Mutating a minibinder against archease

The surface this binder covers on archease, from a candidate division NC10 bacterium, comprises the N-terminal strand, the helix that follows it, and a short stretch beyond that contains a proline between two aspartates. The binder has 72 residues and meets this surface with four strands.

Target sequence: MTVEISATGDTLPEAFVRIALALFATAVDPDTVEDADVREVRAHGSGAPALLRAWLQECLYVHEVEGFTCRGIEMVVFDAAPGAGGEKMRLHAILAGEEIDPARHRVRPIRNVLTADLVHDPAGPGPVSVRATLDV

Starting binder: MDEVLSVYLFLENGRFYAIFRLRDPEGKIRVVAMPVPESSIPEEVLELVRRNGSIRLDAEQMREFVRRYRRQ

Computed backbone of the complex, before any changes:
């Protein structure tokens, strides 16, 4: 079974934050999540679609393996540099939330991130849209 | 026409955002995070979001928010 997630932001990093919040909201109602703890996530990729996929896969790992759910995200690093094989992109984010507590959280499991793509050209001015498909 | 299953509103850096959970006519779920205009938010809800930072809308609040949001 699949669920589509999507987000819009004024910048590419903002869109990345929002779609990750949509990923966590797919699994756990954000209204039930307290801001009690943090997790750090780092990801890299060759270009923005690859970085987006890696980002969402790291968020899923934190959720499924570390048993953490998130209601806020700070993107600390989001940059790109030329590399031998093309543009190298990386990010570092801080996820704010808490350990999943079965007494307070109803969890809808997420099995995998199937696809991740940009909807609009991020190089231009204006809003950025990103989209992904989850296996649930 | 997509059915709105839930709306979670939050305030970030002076802007209002919603996370919508939707079901399409084929029964597929979509979760969408996007900015929303302040004018679409019922006054009583607006005060709660400003005070608490976020709110999940109840059924009545959601119906009014969606009605305002779809207004042309």
């Amino acid at each position: 079974m699949t669920v589509e997630i999507s987000a819009t932001g004024d910048t590419l990093p903002e869109a990345f934050v929002r779609i990750a919040l949509a990923l966590f909201a797919t699994a756990v109602d954000p209204d039930t999540v307290e801001d009690a703890d943090v997790r750090e996530v780092r990801a890299h990729g060759s270009g923005a679609p690859a970085l987006l996929r890696a980002w969402l896969q790291e968020c899923l790992y934190v959720h499924e393996v570390e048993g953490f759910t998130c209601r806020g995200i700070e993107m600390v690093v989001f940059d790109a540099a030329p590399g031998a094989g093309g543009e190298k992109m990386r990010l570092h984010a801080i996820l704010a939330g808490e350990e999943i507590d079965p007494a307070r959280h109803r969890v809808r499991p997420i099995r995998n991130v199937l696809t991740a793509d940009l909807v609009h050209d991020p190089a231009g001015p204006g809003p950025v849209s990103v989209r992904a498909t989850l296996d649930v | 026409m997509d059915e709105v299953l839930s709306v979670y509103l939050f305030l970030e850096n002076g802007r209002f955002y919603a996370i919508f959970r939707l079901r399409d006519p084929e029964g597929k779920i979509r979760v969408v995070a996007m900015p929303v205009p302040e004018s679409s938010i019922p006054e009583e809800v607006l005060e709660l979001v400003r005070r608490n930072g976020s709110i999940r809308l109840d059924a009545e609040q959601m119906r009014e928010f969606v009605r305002r949001y779809r207004r042309q």

All structures and binding outcomes here are computer predictions, not measurements. Each round makes mutations in the best binder so far, called the parent, and compares the variant with it.

1. The binder receives Y17L and V31D. Y17, on strand 2, hydrogen-bonds to target E14 and R18 and lies against the latter. V31, on strand 3, pairs its backbone with target E4 and S6 while its side chain meets A22 and T26. The variant scores far below the parent, with no reliable bound structure. A carboxylate buried between the target's strand and helix is a plausible cause, though the tyrosine's hydrogen bonds are lost too.

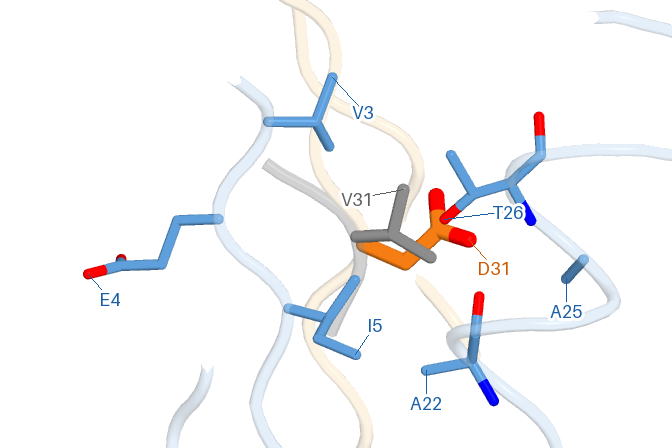
V31D overlaid on the parent's pose near target E4, A22 and T26, with the old side chain gray, the new one orange and target residues blue. Throughout, dashed lines are the polar contacts of just the one model drawn; only those that persist from model to model count as bonds in the text.

2. I29L and A33V both alter strand 3. I29 touches target V3 and shares backbone hydrogen bonds with E4; A33 pairs with target S6 and T8 and touches R18. The result is about level with the parent, which stays. L29 reproduces the isoleucine's contacts. V33 additionally reaches target A22, but binder I19 loses target L21, so one contact may simply offset another.

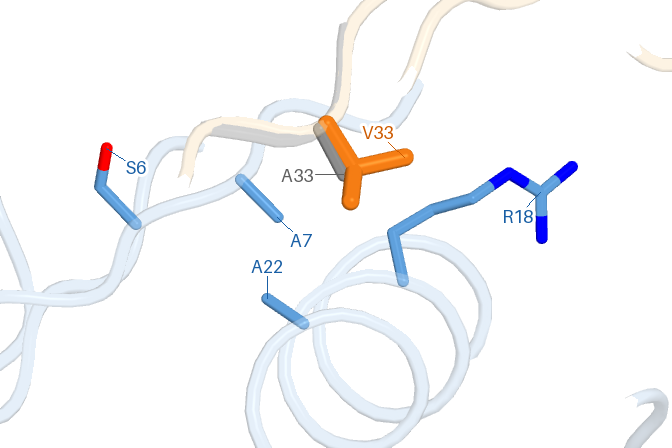
A33V among target S6, A7, R18 and A22.

3. A33V is now paired with R30K. On strand 3, A33 sits against target R18, and R30 forms a salt bridge with target E4. This variant scores above the parent and replaces it. V33 again adds target A22 as binder I19 leaves L21, while K30 only grazes E4. The difference from round 2 points to the companion mutations, but the contacts do not explain why giving up a salt bridge would help.

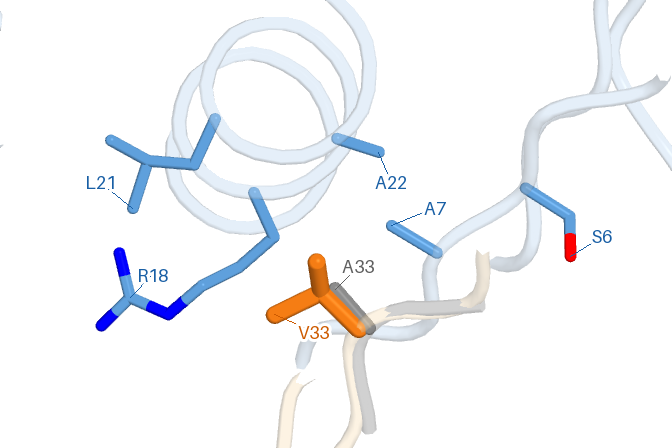
A33V with target S6, R18, L21 and A22.

4. V32F and I55L change two marginal contacts: V32, on strand 3, brushes target S6, and I55, on strand 4, brushes target D31. The pair scores far below the parent. F32 rests on S6, L55 makes no lasting contact, and binder K28 gains a salt bridge to target E4. However, binder E12 loses its bridge to target R18 and binder V31 loses T26, suggesting that the fit has shifted unfavorably.

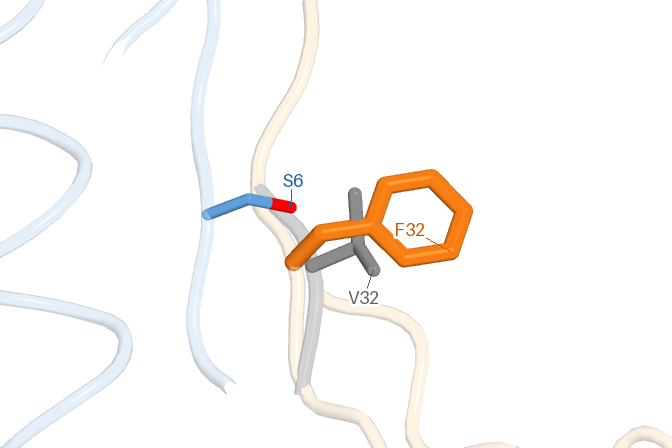
V32F next to target S6.

5. The mutations are M34E and R56M. M34, on strand 3, has no persistent partner, while R56, on strand 4, forms a salt bridge with target D29 and touches D31. Scoring above the parent, the variant takes its place. E34 hydrogen-bonds to target T8, and M56 lies across target P30 and D31. Either a polar partner for the threonine or a nonpolar cover for the proline could outweigh the lost, probably exposed, ion pair.

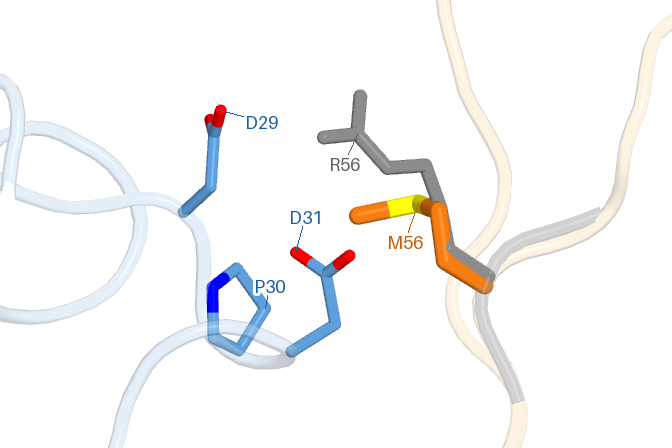
R56M beside target D29, P30 and D31.

6. R15W replaces a strand 2 arginine that pairs with target D10, and M56H replaces the methionine lying over target P30 and D31. The variant scores below the parent. W15 finds no stable partner, H56 retains only D31, and the bridge from binder E12 to target R18 disappears. Lost charge pairing and an uncovered proline may both contribute.

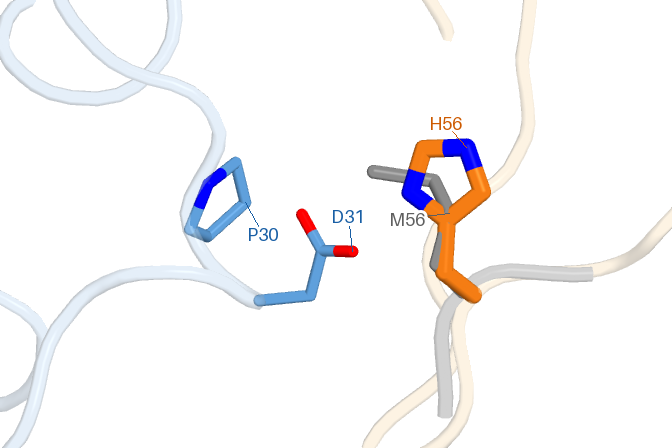
M56H near target P30 and D31.

7. I19D and K30E introduce two acids. I19, on strand 2, touches target A25, and K30 lies along target E4. The outcome is far below the parent, and the model cannot place the binder with confidence. D19 would bring charge to a nonpolar helix face, and E30 would confront another glutamate; either could be costly.

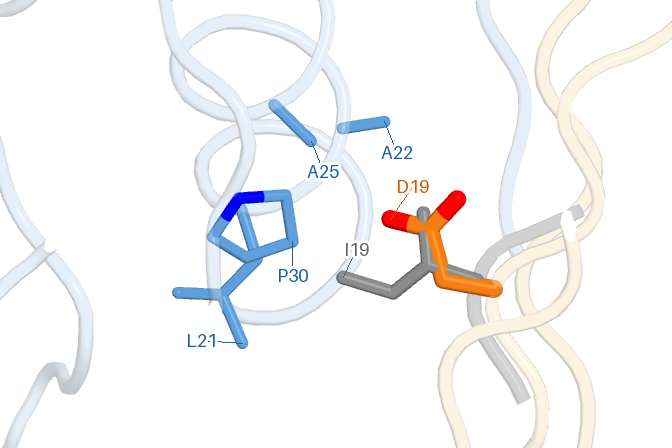
I19D overlaid on the parent's pose, facing target L21, A22, A25 and P30.

8. This round combines Y8W, K28R and V31E. Y8, on strand 1, rests against target P30 and D31; K28, on strand 3, skims target T2 and E4; V31 contacts target A22 and T26 from within the strand pairing. Together they score far below the parent, leaving the binding arrangement uncertain. As in round 1, an acid at binder position 31 is a likely culprit, although it is not tested alone.

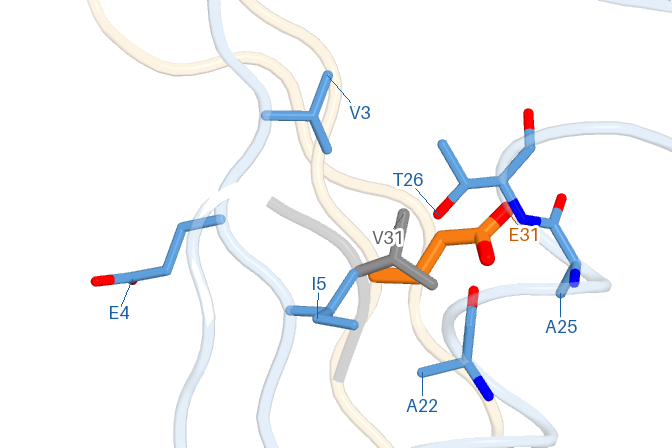
V31E overlaid on the parent's pose, between target E4, I5, A22 and T26.

9. F10L shrinks a strand 1 residue in light contact with target L21, and R15Y removes the partner of target D10. The variant scores below the parent. Neither new side chain holds a contact, and target R18 loses its interactions with binder E12 and Y17. With round 6, this suggests that an aromatic ring substitutes poorly for the charge at binder position 15.

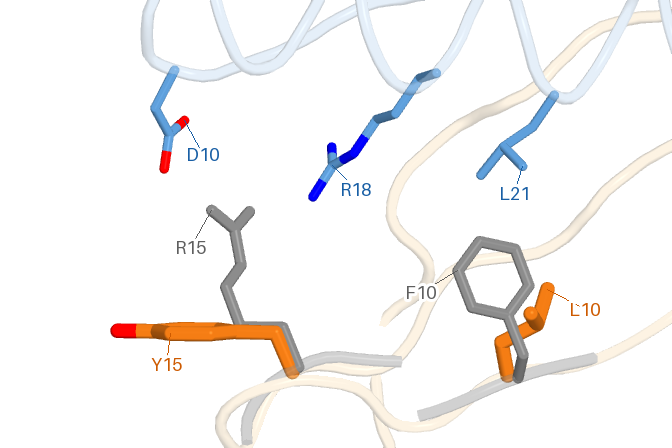
R15Y and F10L with target D10, R18 and L21.

10. Y17V, R21W and V32S arrive together. Y17 leans on and hydrogen-bonds to target R18; R21, on strand 2, sits near the like charge of target R108; V32 just reaches target S6. The combination scores above the parent and is carried forward. V17 still touches R18, W21 covers target A25 and P30, and S32 hydrogen-bonds to S6. Binder E12 settles against target R18, though near the acidic E14, and binder P35 meets target T8, while binder V31 and M56 lose T26 and P30 respectively. Relieved repulsion, nonpolar burial and hydroxyl pairing are all plausible gains that cannot be separated here.

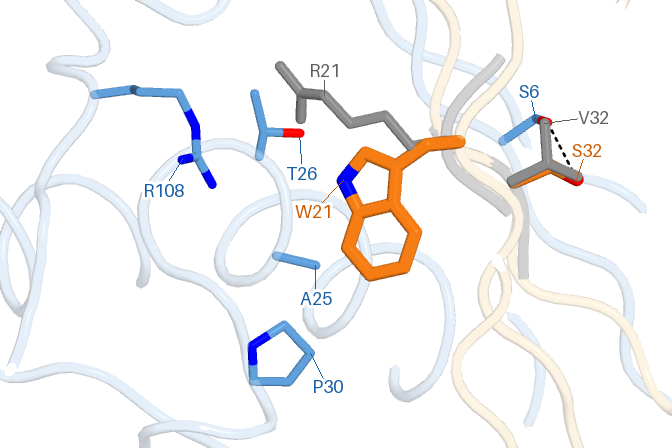
R21W and V32S with target S6, A25, P30 and R108.

11. Y8K replaces the ring against target P30 and D31, and S32D replaces the hydroxyl bonded to target S6. This pair scores below the parent. K8 keeps P30 and forms a salt bridge with D31, and D32 still bonds to S6. Yet binder I19 loses target A25 and binder E34 loses T8, so the new ion pair apparently fails to compensate for a looser fit elsewhere.

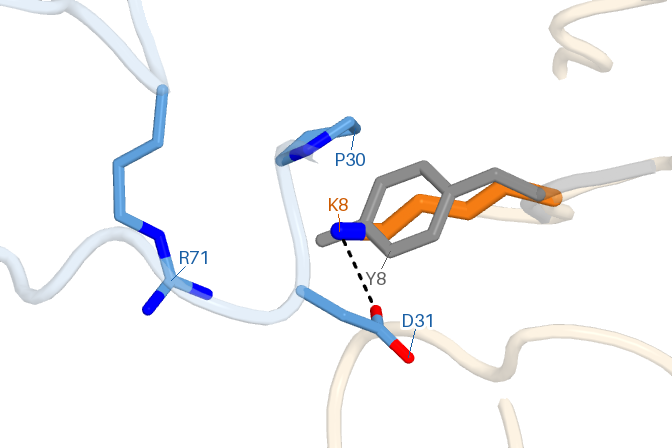
Y8K near target P30, D31 and R71.

12. W21Y and I29L are conservative exchanges. W21 spans target A25 and P30, and I29 touches target V3 while pairing with E4. The variant scores about the same as the parent, which is retained. Y21 stays on A25 and hydrogen-bonds to its backbone, while binder M56 takes over P30. L29 keeps the backbone pairing but loses V3. Either aromatic seems workable at binder position 21, perhaps because a neighbor can cover the proline.

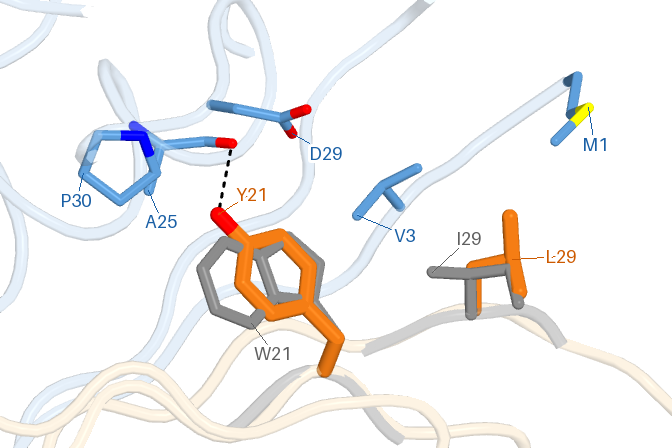
I29L and W21Y with target V3, A25 and P30.

13. E12R reverses a strand 1 charge that pairs with target R18 and lies near target E14. V33A trims the side chain touching target R18 and A22. The variant ties with the parent, near enough, and is not adopted. R12 bridges to E14, touches target V17 and bonds to the backbone of target I73, but now faces R18's like charge. A33 gives up A22 as binder I19 regains L21. Both mutations look like even trades.

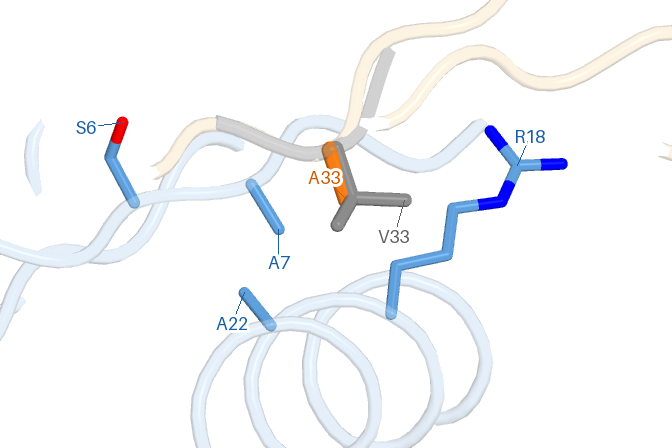
V33A among target S6, A7, R18 and A22.

14. I19R changes the residue against target A25, and E34Y changes the one hydrogen-bonded to target T8. The variant scores far below the parent, and no dependable complex emerges. Given round 7, the helix face may resist charge of either sign at binder position 19, though the loss of the glutamate could also matter.

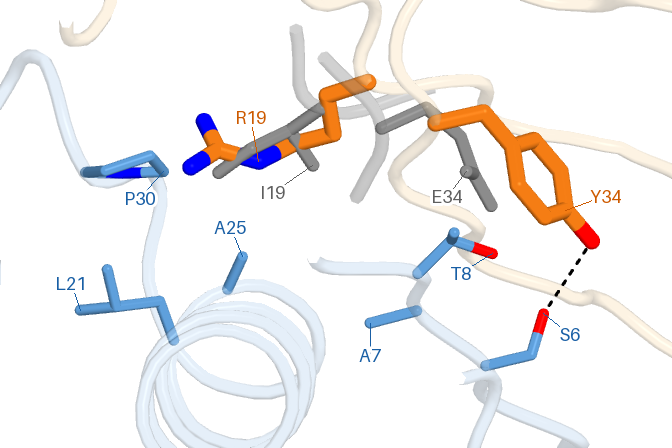
I19R and E34Y with target S6, T8, L21 and A25.

15. V33W and S54W add two tryptophans. V33 fits against target R18 and A22, and S54, on strand 4, hydrogen-bonds to target R71. They score far below the parent, with the binder's position left unresolved. A site that accepts alanine or valine probably lacks room for an indole, and the serine's hydroxyl is gone as well.

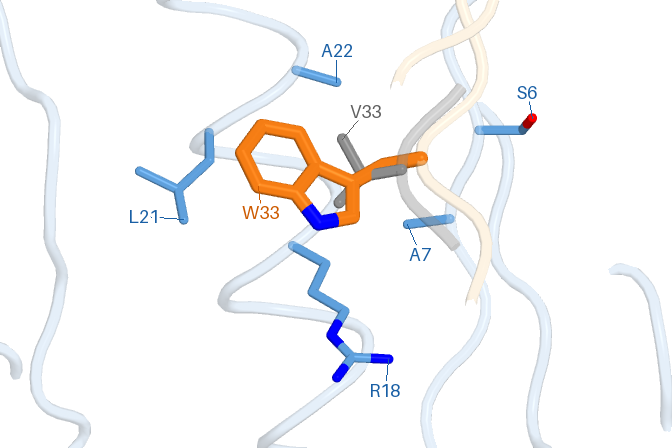
V33W among target S6, A7, R18, L21 and A22.

16. The mutations are Y8T, at the contact with target P30 and D31, and P35N, where strand 3 rests on target T8. The result falls far below the parent. T8 of the binder hardly reaches P30. N35 hydrogen-bonds to target R18, but binder E12 no longer lies against that arginine, and binder S32 and E34 lose their bonds to target S6 and T8. Removing the two rings may loosen both edges of the interface.

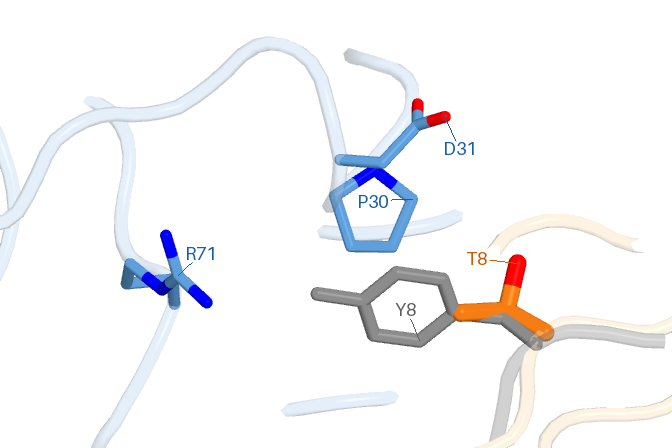
Y8T near target P30, D31 and R71.

17. F10A and V31S shrink two nonpolar residues. F10 touches target L21, and V31 touches target A22 while pairing with E4 and S6. Scoring far below the parent, the variant yields no trustworthy binding geometry. Serine could still make the backbone bonds, so lost nonpolar volume at one or both sites is the likelier explanation.

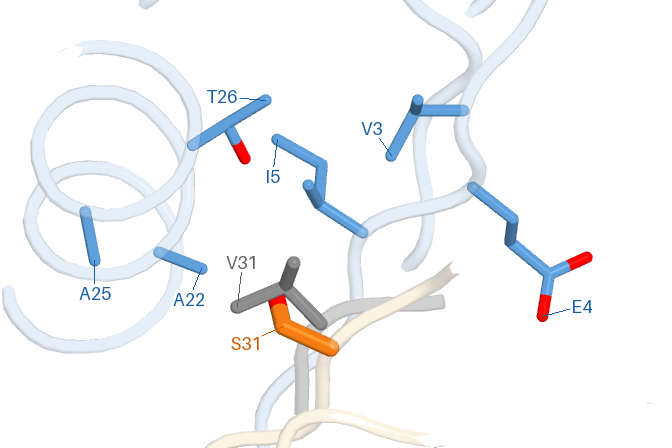
V31S overlaid on the parent's pose, near target E4, I5, A22 and T26.

18. I19F, W21M and V33Q all face the target helix, where I19 touches A25, W21 covers A25 and P30, and V33 meets R18 and A22. The trio scores far below the parent. F19 spreads over target L21, A22, A25 and P30, while M21 loses its hold. Q33 keeps the backbone pairing and R18 but trades A22 for L21. Binder F10 leaves target L21, and binder E12 and V17 lift off R18, which binder P35 now touches. The larger side chains seem to displace their neighbors.

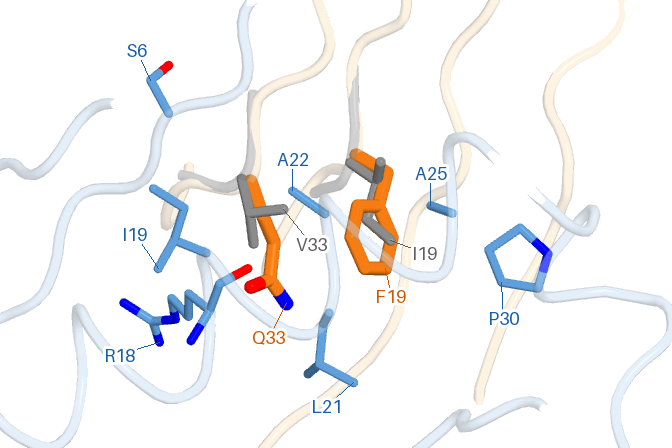
V33Q and I19F with target R18, L21, A22, A25 and P30.

19. I19H and V31A replace the branched residues against target A25 and A22, respectively. The variant scores far below the parent, and its docking is too uncertain to interpret. A polar ring at binder position 19 and a cavity at 31 could each spoil the fit to the helix.

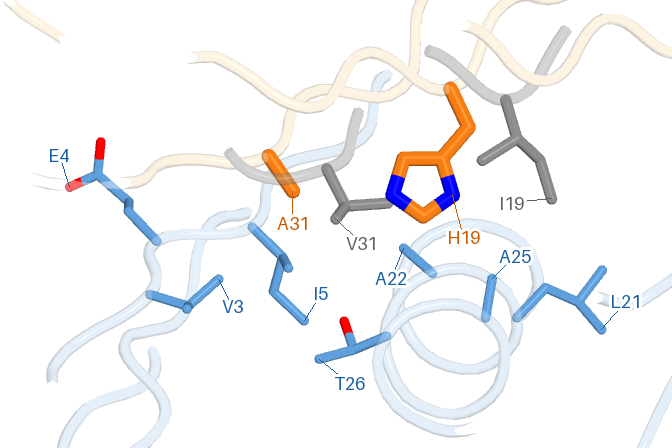
V31A and I19H overlaid on the parent's pose, with target I5, L21, A22 and A25.

The best design is the round 10 variant, carrying Y17V, R21W, R30K, V32S, A33V, M34E and R56M. It scores far above the starting binder and has a confidently predicted interface.

Final binder: MDEVLSVYLFLENGRFVAIFWLRDPEGKIKVSVEPVPESSIPEEVLELVRRNGSIMLDAEQMREFVRRYRRQ

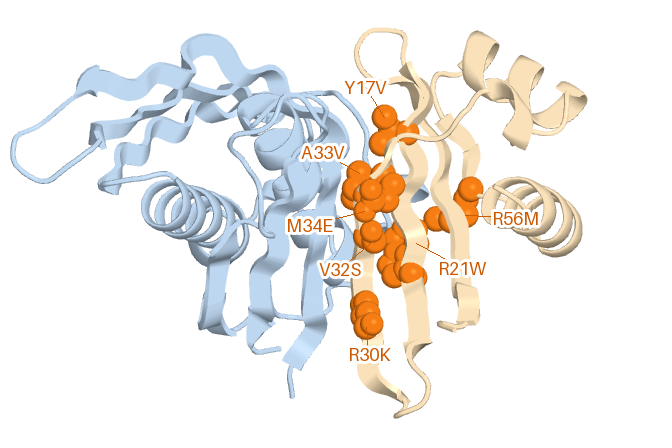
The final complex, with the target pale blue, the binder pale orange and side chains that differ from the start shown as orange spheres.

The predictions favor a binder that extends the target's sheet, pairing the backbones of binder residues 29, 31 and 33 with target E4, S6 and T8. Against the helix they favor branched nonpolar side chains at binder positions 19 and 31, alanine or valine at 33, and phenylalanine at 10, covering target L21, A22 and A25. Every variant altered at 19 or 31 scores far below its parent, although always with other mutations present.

Around this core, the preferred binder has tyrosine at 8, tryptophan or tyrosine at 21, and methionine at 56 near target P30 and D31. Binder S32 and E34 offer hydrogen bonds to target S6 and T8, binder S54 does so to target R71, and binder R15 pairs with target D10 and E14. Position 12 appears to accept either charge, lying between target E14 and R18. The predictions disfavor charge or polarity at 19 and 31, extra bulk at 19 and 33, and aromatics at 15, and a new salt bridge at the rim does not guarantee better modelled binding.